Student: The target is a lysozyme inhibitor LprI-like N-terminal domain-containing protein from Pseudovibrio axinellae, possibly just one domain of it: MKSFQKLFFCFSLILIHSAISATAQTPTKQEIEVIAKCVENRGGGYPAMACYGEVTEECIGEAYQNSKMVYCAVQEYMIWDQRLNAAYQKIMKVAKPQVKTSLKSAQKSWIKFRDETCSANAMVFEGGTLASLIMADCLSEQTAVRSLQLEQFITEADLFD

The starting antibody Fv is: VH: EVQLVESGGGLVQPGGSLRLSCAASGFTSLRFAFHWVRQAPGKGLEWVAYIDIRKGDTSYADSVKGRFTISADTSKNTAYLQMNSLRAEDTAVYYCARTFSFGKKQIAHLYWGQGTLVTVSS VL: DIQMTQSPSSLSASVGDRVTITCRASQSISIFLAWYQQKPGKAPKLLIYSASSLQSGVPSRFSGSRSGTDFTLTISSLQPEDFATYYCQQLGSTNWTFGQGTKVEIK

Here is the predicted structure of the unmutated complex.
Amino acid sequence: MKSFQKLFFCFSLILIHSAISATAQTPTKQEIEVIAKCVENRGGGYPAMACYGEVTEECIGEAYQNSKMVYCAVQEYMIWDQRLNAAYQKIMKVAKPQVKTSLKSAQKSWIKFRDETCSANAMVFEGGTLASLIMADCLSEQTAVRSLQLEQFITEADLFD
Amino acid sequence: EVQLVESGGGLVQPGGSLRLSCAASGFTSLRFAFHWVRQAPGKGLEWVAYIDIRKGDTSYADSVKGRFTISADTSKNTAYLQMNSLRAEDTAVYYCARTFSFGKKQIAHLYWGQGTLVTVSS
Amino acid sequence: DIQMTQSPSSLSASVGDRVTITCRASQSISIFLAWYQQKPGKAPKLLIYSASSLQSGVPSRFSGSRSGTDFTLTISSLQPEDFATYYCQQLGSTNWTFGQGTKVEIK
Repeated sequence: MKSFQKLFFCFSLILIHSAISATAQTPTKQEIEVIAKCVENRGGGYPAMACYGEVTEECIGEAYQNSKMVYCAVQEYMIWDQRLNAAYQKIMKVAKPQVKTSLKSAQKSWIKFRDETCSANAMVFEGGTLASLIMADCLSEQTAVRSLQLEQFITEADLFD
Repeated sequence: EVQLVESGGGLVQPGGSLRLSCAASGFTSLRFAFHWVRQAPGKGLEWVAYIDIRKGDTSYADSVKGRFTISADTSKNTAYLQMNSLRAEDTAVYYCARTFSFGKKQIAHLYWGQGTLVTVSS
Repeated sequence: DIQMTQSPSSLSASVGDRVTITCRASQSISIFLAWYQQKPGKAPKLLIYSASSLQSGVPSRFSGSRSGTDFTLTISSLQPEDFATYYCQQLGSTNWTFGQGTKVEIK
């Protein structure tokens, strides 16, 4: 296992572990395709933020139980996390050394920003299952924004490679 | 620190128009929808309109449908309520409110402004 | 639309009394219910969110509970500043609905 890949996955997994508390989940192939097609149809970037929430909303459907809503938010978070990791690895393969160094530093700062922002949002609900829902959804939204930023950056990095 | 500030209220004649603004600060998520709620003098609270700033989806109370339009400018963190064809029964204090929205469900993480008075009088 | 049936519409009580106000939702709204206090000429003040969670700065004499679609606001020992109108609100949908309110009056 390569140290850089392990470290990056560890950061992502640590935050998921904090939000969910126990059970490992995996997004379905169908759910992954919902996000992928939505982002493609909107051309990436900021317009593709309309895709945030699509898996969560379909998964919840008519359910009112907090545990189901948390499960659904985690499903979508994992999809955006997979997209973020893929974009990051693609940049690390092709970017110039100075760009790699700056982006690695930016990613560390972003992870800290995400964690602190989402913890603050969850604290309004004093812990418990609703706090878990707020945490999971916050992680999903922040990771969606970052994923789309890095995917946009890949387009720009290709121009200068 | 979350803050909502309404503006644009005032005195207007029946059939007139008025535009309310709600300036928001301290919100960090696209999941915070905007709502307008009104309260006529001596009456209870009545929901007026909703906008999802992520998708732009809107919904209106039957009493205002076709006359009122809610909108948002995400770059300014501001929602608007355009009120046309105003009637005397539209006289109320208008509150801006925000809540964490999850699909169609609204988490009771609710913030209210101080309200702005609209008076529709001959 | 989800209808909220709030009762009673008014009540008279003395300082120190235990006061109970109820709301019933026309369908399941899970925990997505809020309670407000409103005094004349003031904006509504959030007391309870998520059916039973006490808002920051609200005295511990206020509590909320849920049993299915029935929700209860309790004031364990009424204080002079608690004479006000109380509203419940469902947040289980985009189209919010409020109970009609309960006016709590002295004696």

Where do they meet?

Tutor: On a largely helical surface with acidic E57, D137 and E141, aromatic Y52, Y64 and F125, and aliphatic I60, V124, L130, L133 and I134. Target residues have no prefix, H: and L: mark the antibody's heavy and light chains, and numbering is sequential along each chain. All structures and outcomes here are model predictions, and real binding may differ.

Student: With the starting design as the baseline, what does H:R31W do? That CDR-H1 arginine forms a salt bridge with D137, and both hydrogen-bonds to Y52 and rests against it.

Tutor: The variant comes out far behind in the prediction, with no reliable placement on the target. Tryptophan is bulky and uncharged, so it probably cannot replace arginine beside D137.

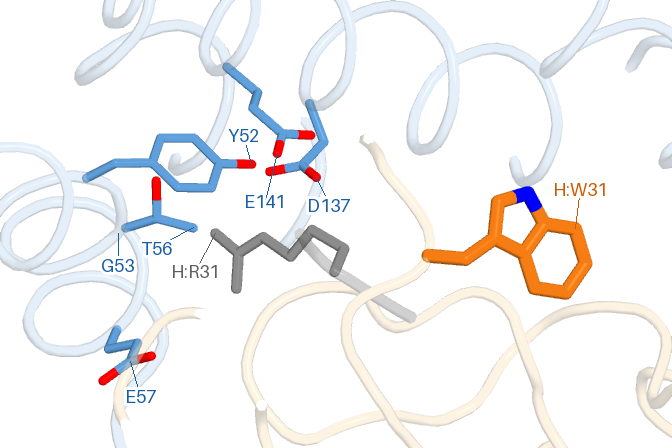
H:R31W laid onto the baseline pose near Y52 and D137, with the old side chain gray, the new one orange and target residues blue. The close-ups each come from a single predicted structure, whose polar contacts are dashed; the text goes by what most predictions agree on, which may be fewer bonds.

Student: What about H:F102Y with H:G103R, in CDR-H3? The phenylalanine contacts T56, I60, M69, L133 and D137, while the glycine grazes E57.

Tutor: This pair is predicted to bind much more weakly, and the model cannot settle on a pose. A hydroxyl may be unwelcome among mostly hydrophobic neighbors, or arginine may not fit; either could be responsible.

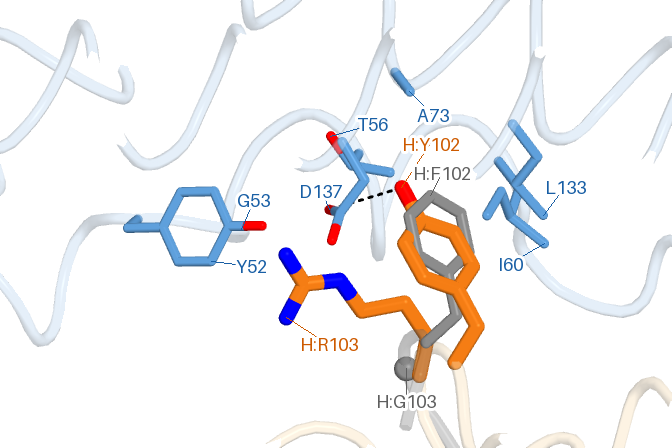
H:F102Y and H:G103R near T56, I60, L133 and D137.

Student: And H:F100W, H:G103T and L:S50R? H:F100 lies against I134 and D137, H:G103 brushes E57, and L:S50 just reaches L130.

Tutor: Predicted binding is about the same, so the baseline stays. In a shifted pose, tryptophan meets F125 and I134, threonine meets I60, and arginine hydrogen-bonds to the Y64 backbone. H:F102 loses T56, so gains and losses may cancel.

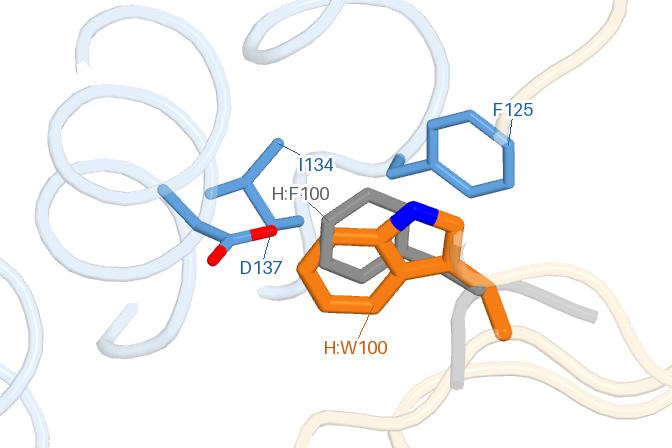
H:F100W with F125, I134 and D137.

Student: How about H:F100L with H:A108P? The alanine has no stable contact, unlike the phenylalanine on I134 and D137.

Tutor: Together they are expected to enhance affinity, and this becomes the baseline. Leucine keeps I134, proline skims F125, and H:F27 gains T117 and N121, though H:K55 loses its salt bridge to E54. Leucine may fit more easily, or proline may stiffen CDR-H3; their effects cannot be separated.

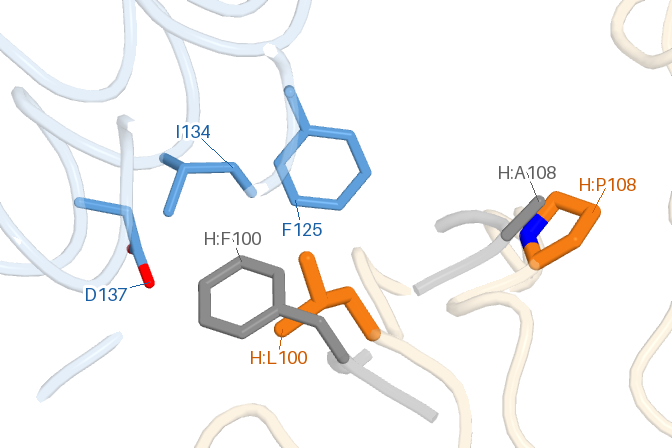
H:F100L and H:A108P beside F125, I134 and D137.

Student: What happens with H:S29L, H:L30Y and L:F32Q? H:S29 and the H:L30 backbone hydrogen-bond to E141, the leucine touches M49 and Y52, and L:F32 sits on Y64.

Tutor: The variant is predicted to bind more weakly. The new leucine reaches N121, F125 and I134, and tyrosine leans on E141, but both hydrogen bonds go and glutamine leaves Y64. The added packing apparently does not cover those losses.

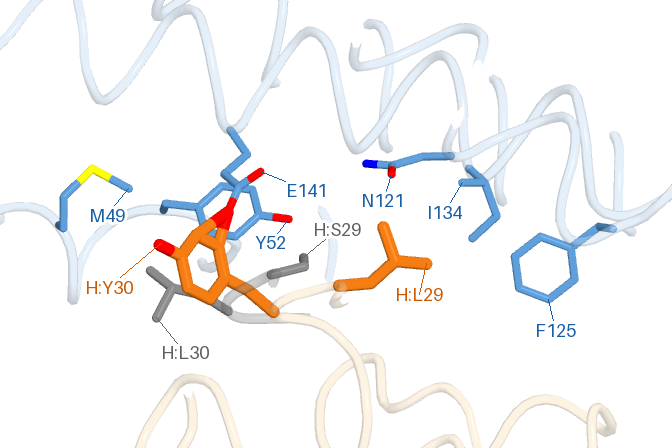
H:S29L and H:L30Y among M49, Y52, F125 and E141.

Student: Next is H:I107T with L:S30E and L:N95P. The isoleucine touches L130, the serine touches Y64, and the asparagine has no lasting contact.

Tutor: It comes out level in the prediction and is not kept. Threonine and glutamate retain those partners, and proline adds none. L:Y49 gains L130 while H:H109 loses F125, plausibly an even trade.

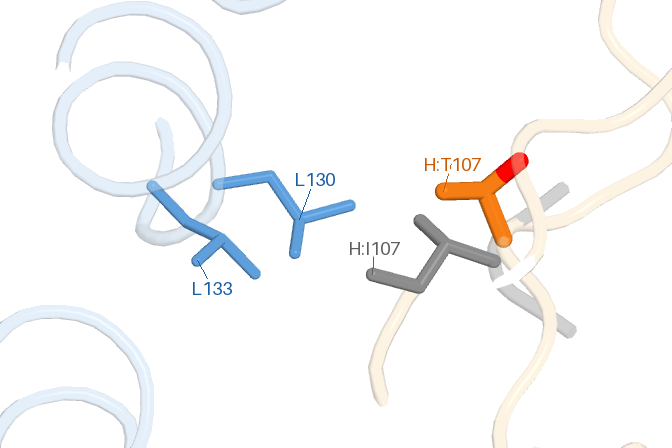
H:I107T beside L130 and L133.

Student: And H:K105Y alone? This CDR-H3 lysine lies against E62, forms a salt bridge with it, and hydrogen-bonds to the G61 and E62 backbone.

Tutor: The substitution is predicted to boost binding and joins the baseline. Yet tyrosine only grazes E62 and A63, so the contacts do not explain the gain. An exposed salt bridge may be worth little, since water competes for both charges.

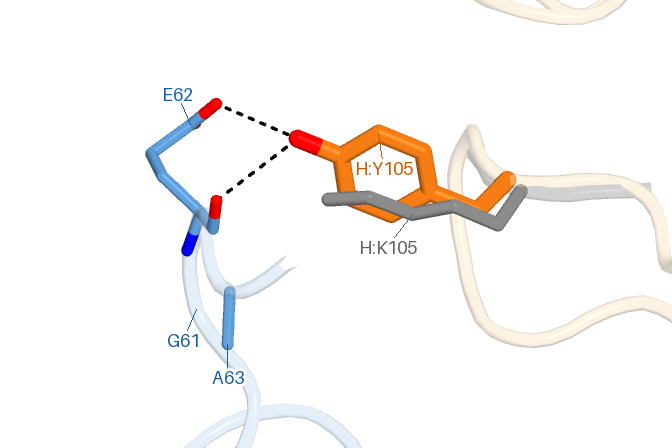
H:K105Y near G61, E62 and A63.

Student: What if H:I107T comes with L:Q55L and L:W96L? The isoleucine rests on L130, and neither light-chain residue has a steady partner on the target.

Tutor: This variant comes out ahead in the prediction, and all three substitutions carry forward. The pose shifts, L:L55 settles on V124 and F125, and the H:G103 backbone hydrogen-bonds to E57, while H:L30 loses its bond to E141. H:T107 and L:L96 make no steady contact. The new hydrophobic packing in CDR-L2 is a plausible cause, though nothing isolates it.

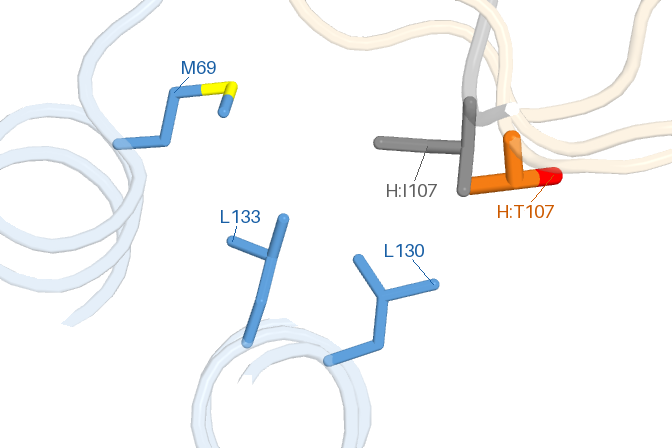
H:I107T with M69, L130 and L133.

Student: What about H:S101K, H:L110A and L:I31N? The serine brushes E57, the leucine now contacts V124, and the isoleucine has no regular partner.

Tutor: They are expected to reduce affinity. Alanine loses V124, lysine still only brushes E57, and asparagine finds nothing. H:K55 also loses its salt bridge to E57. Uncovering V124 may be part of the cost.

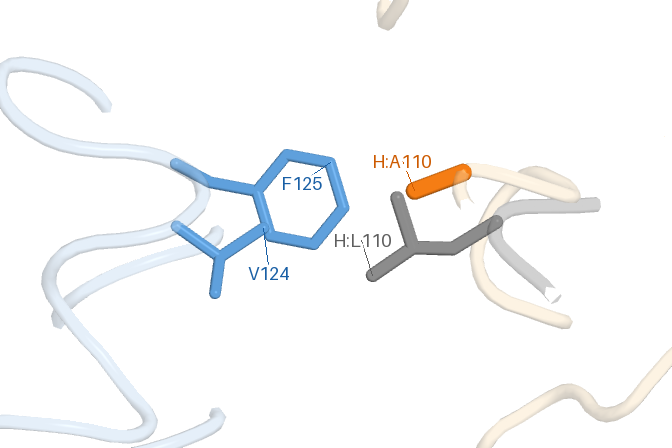
H:L110A beside V124 and F125.

Student: And H:G103E with L:S93F and L:T94Y? The glycine has that backbone bond to E57, and both CDR-L3 residues lightly touch Y64.

Tutor: The set is predicted to diminish binding sharply. Glutamate puts a negative charge beside E57, the hydrogen bond disappears, and H:F102 loses I60. Neither new ring holds on to the target. Charge repulsion is the likeliest culprit.

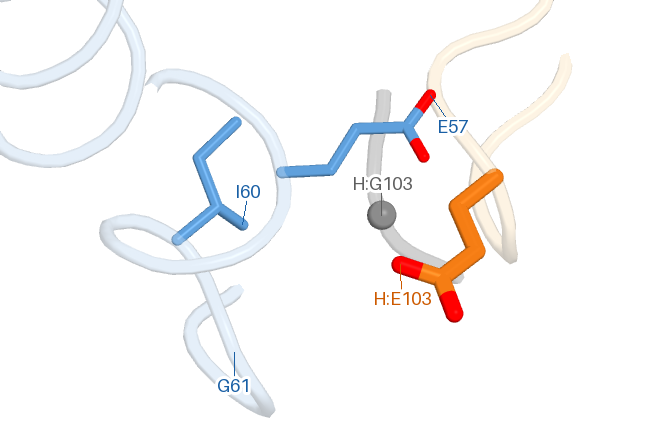
H:G103E near E57, I60 and G61.

Student: How do L:F32Y, L:Y49L and L:S56N fare? L:F32 rests on Y64. Framework residue L:Y49 contacts F125, G128 and L130 and hydrogen-bonds to the backbone of the first two. L:S56 touches and hydrogen-bonds to V124 and E126.

Tutor: They come out behind in the prediction. L:Y32 adds a bond to the Y64 backbone, but leucine keeps only the packing on F125 and L130, and asparagine merely skims M123 and E126. Losing the hydrogen bonds along this stretch probably outweighs the new one.

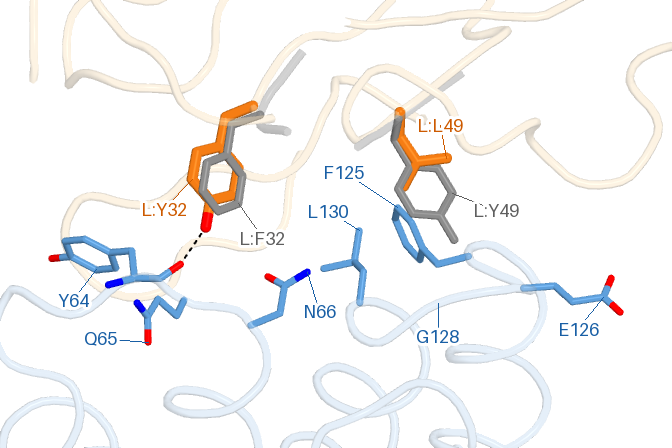
L:Y49L and L:F32Y with Y64, F125, G128 and L130.

Student: What does H:Y105G do? In the current baseline, that ring lies against Y64, M69 and L130.

Tutor: Affinity is expected to fall steeply. Glycine keeps none of those contacts, and neighboring H:K104 loses its backbone bond to Y64. As a lone substitution, it suggests that the ring now fills an important hydrophobic space, though glycine may also loosen the loop.

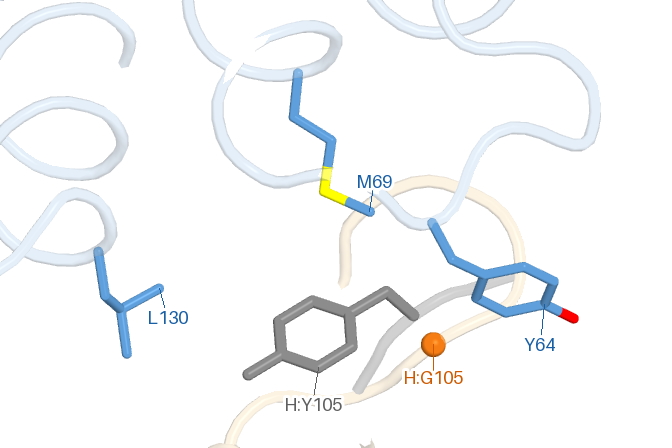
H:Y105G with Y64, M69 and L130.

Student: Then H:R31N, H:R54H and L:G92I? H:R31 engages Y52 and now pairs with both E57 and D137. H:R54, in CDR-H2, bonds to the Y52 backbone and touches G53 and E57. The glycine grazes Y64.

Tutor: Much weaker binding is predicted. The pose moves, both new heavy-chain residues still touch Y52, histidine keeps the backbone bond, and isoleucine meets Y64. The salt bridges of H:R31 are gone, however, which likely matters on so acidic a patch.

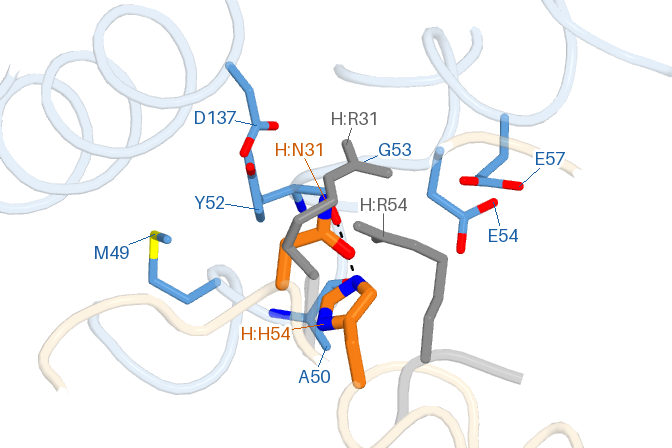
H:R31N and H:R54H around Y52, E57 and D137.

Student: What about L:F32Y with L:L91Y? The phenylalanine sits on Y64, which the leucine only just reaches.

Tutor: In the prediction, the pair falls behind. L:Y32 bonds to the Y64 backbone but gives up the packing, and L:Y91 has no stable contact. H:G103 loses its bond to E57, and H:D52 comes close to that like charge. The added bulk may nudge the heavy chain out of place.

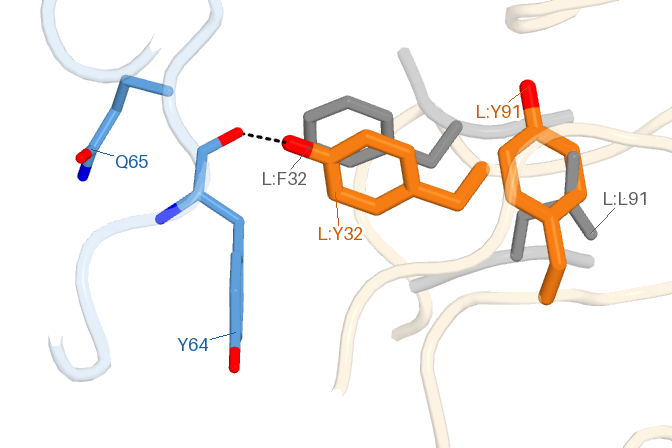
L:F32Y and L:L91Y near Y64 and Q65.

Student: And L:F32Y, at that same Y64 contact, with H:L100Y? The leucine currently makes only slight contact with I134.

Tutor: Expected affinity hardly changes, so the baseline stands. H:Y100 rests on I134, and L:Y32 both touches and bonds to Y64, but L:S50 loses its hydrogen bond to T129. The light-chain hydroxyl seems to offer no clear advantage in any of its three combinations.

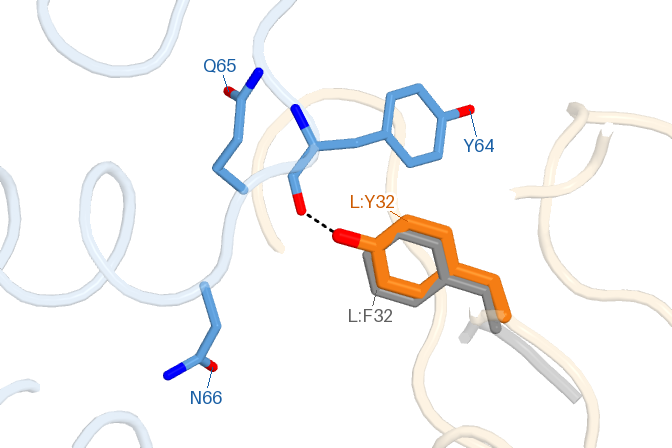
L:F32Y beside Y64, Q65 and N66.

Student: What of H:S101E with L:F32L? The serine skims E57, and the phenylalanine contacts Y64.

Tutor: The prediction puts this variant behind. Leucine keeps Y64 and glutamate only skims E57, but H:K55 loses its salt bridge and H:F102 loses I60. Added negative charge or the missing ring could contribute. Lysine at H:101 also appears in a variant that falls behind, so charge alone may not explain it.

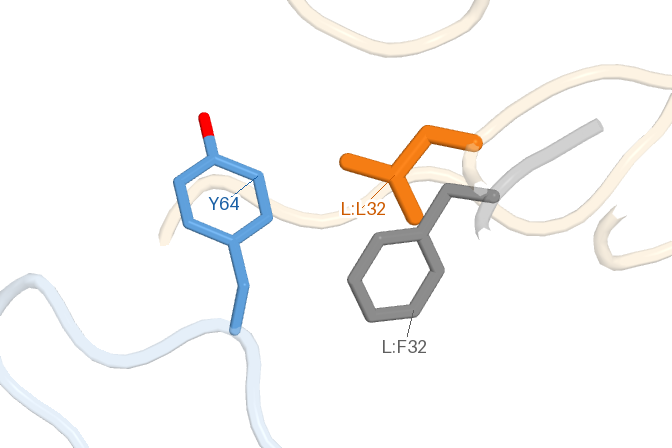
L:F32L against Y64.

Student: And H:R31Y, H:L110F and L:Y49F? The arginine holds Y52, E57 and D137, the leucine touches V124, and the tyrosine contacts F125, G128 and L130, with its backbone-directed hydrogen bonds.

Tutor: This combination comes out far behind in the prediction, without a dependable pose. It removes both the arginine's charge and the L:Y49 hydroxyl, and either loss could matter, as could the added bulk by V124.

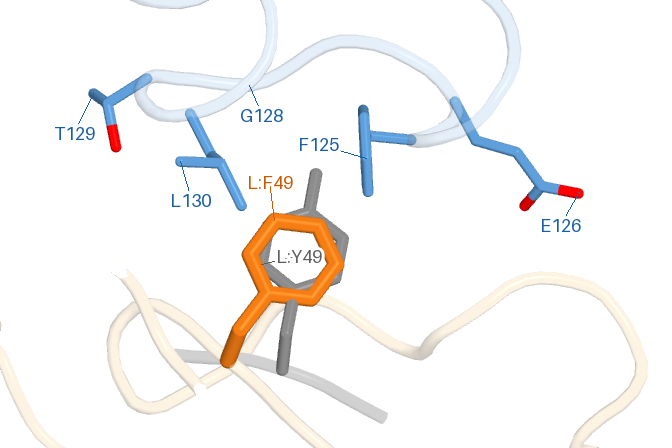
L:Y49F beside F125, G128 and L130.

Student: Which design is best overall?

Tutor: The baseline carrying H:F100L, H:K105Y, H:I107T, H:A108P, L:Q55L and L:W96L. It has a confidently modelled interface and is predicted to bind far more tightly than the start: VH: EVQLVESGGGLVQPGGSLRLSCAASGFTSLRFAFHWVRQAPGKGLEWVAYIDIRKGDTSYADSVKGRFTISADTSKNTAYLQMNSLRAEDTAVYYCARTLSFGKYQTPHLYWGQGTLVTVSS VL: DIQMTQSPSSLSASVGDRVTITCRASQSISIFLAWYQQKPGKAPKLLIYSASSLLSGVPSRFSGSRSGTDFTLTISSLQPEDFATYYCQQLGSTNLTFGQGTKVEIK

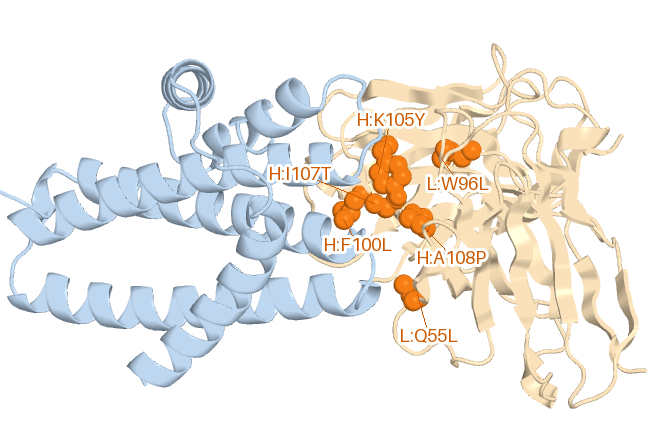
The final complex, with the target pale blue, the binder pale orange and side chains that differ from the start as orange spheres.

Student: So what does this target want from a binder?

Tutor: The predictions favor positive charge facing E57 and D137, above all arginine at H:31, with H:R54 and H:K55 nearby. They favor rings on the hydrophobic surface: H:F102 on I60 and L133, H:Y105 on Y64, M69 and L130, and L:F32 on Y64. Along V124 to L130, they favor leucines at L:55 and H:110, with hydrogen bonds from L:Y49 and L:S56. They argue against replacing H:R31, removing the H:Y105 ring, putting long charged side chains at H:103, or adding acids near E57. Only the H:31 and H:105 lessons have support from single substitutions, so the rest are more tentative.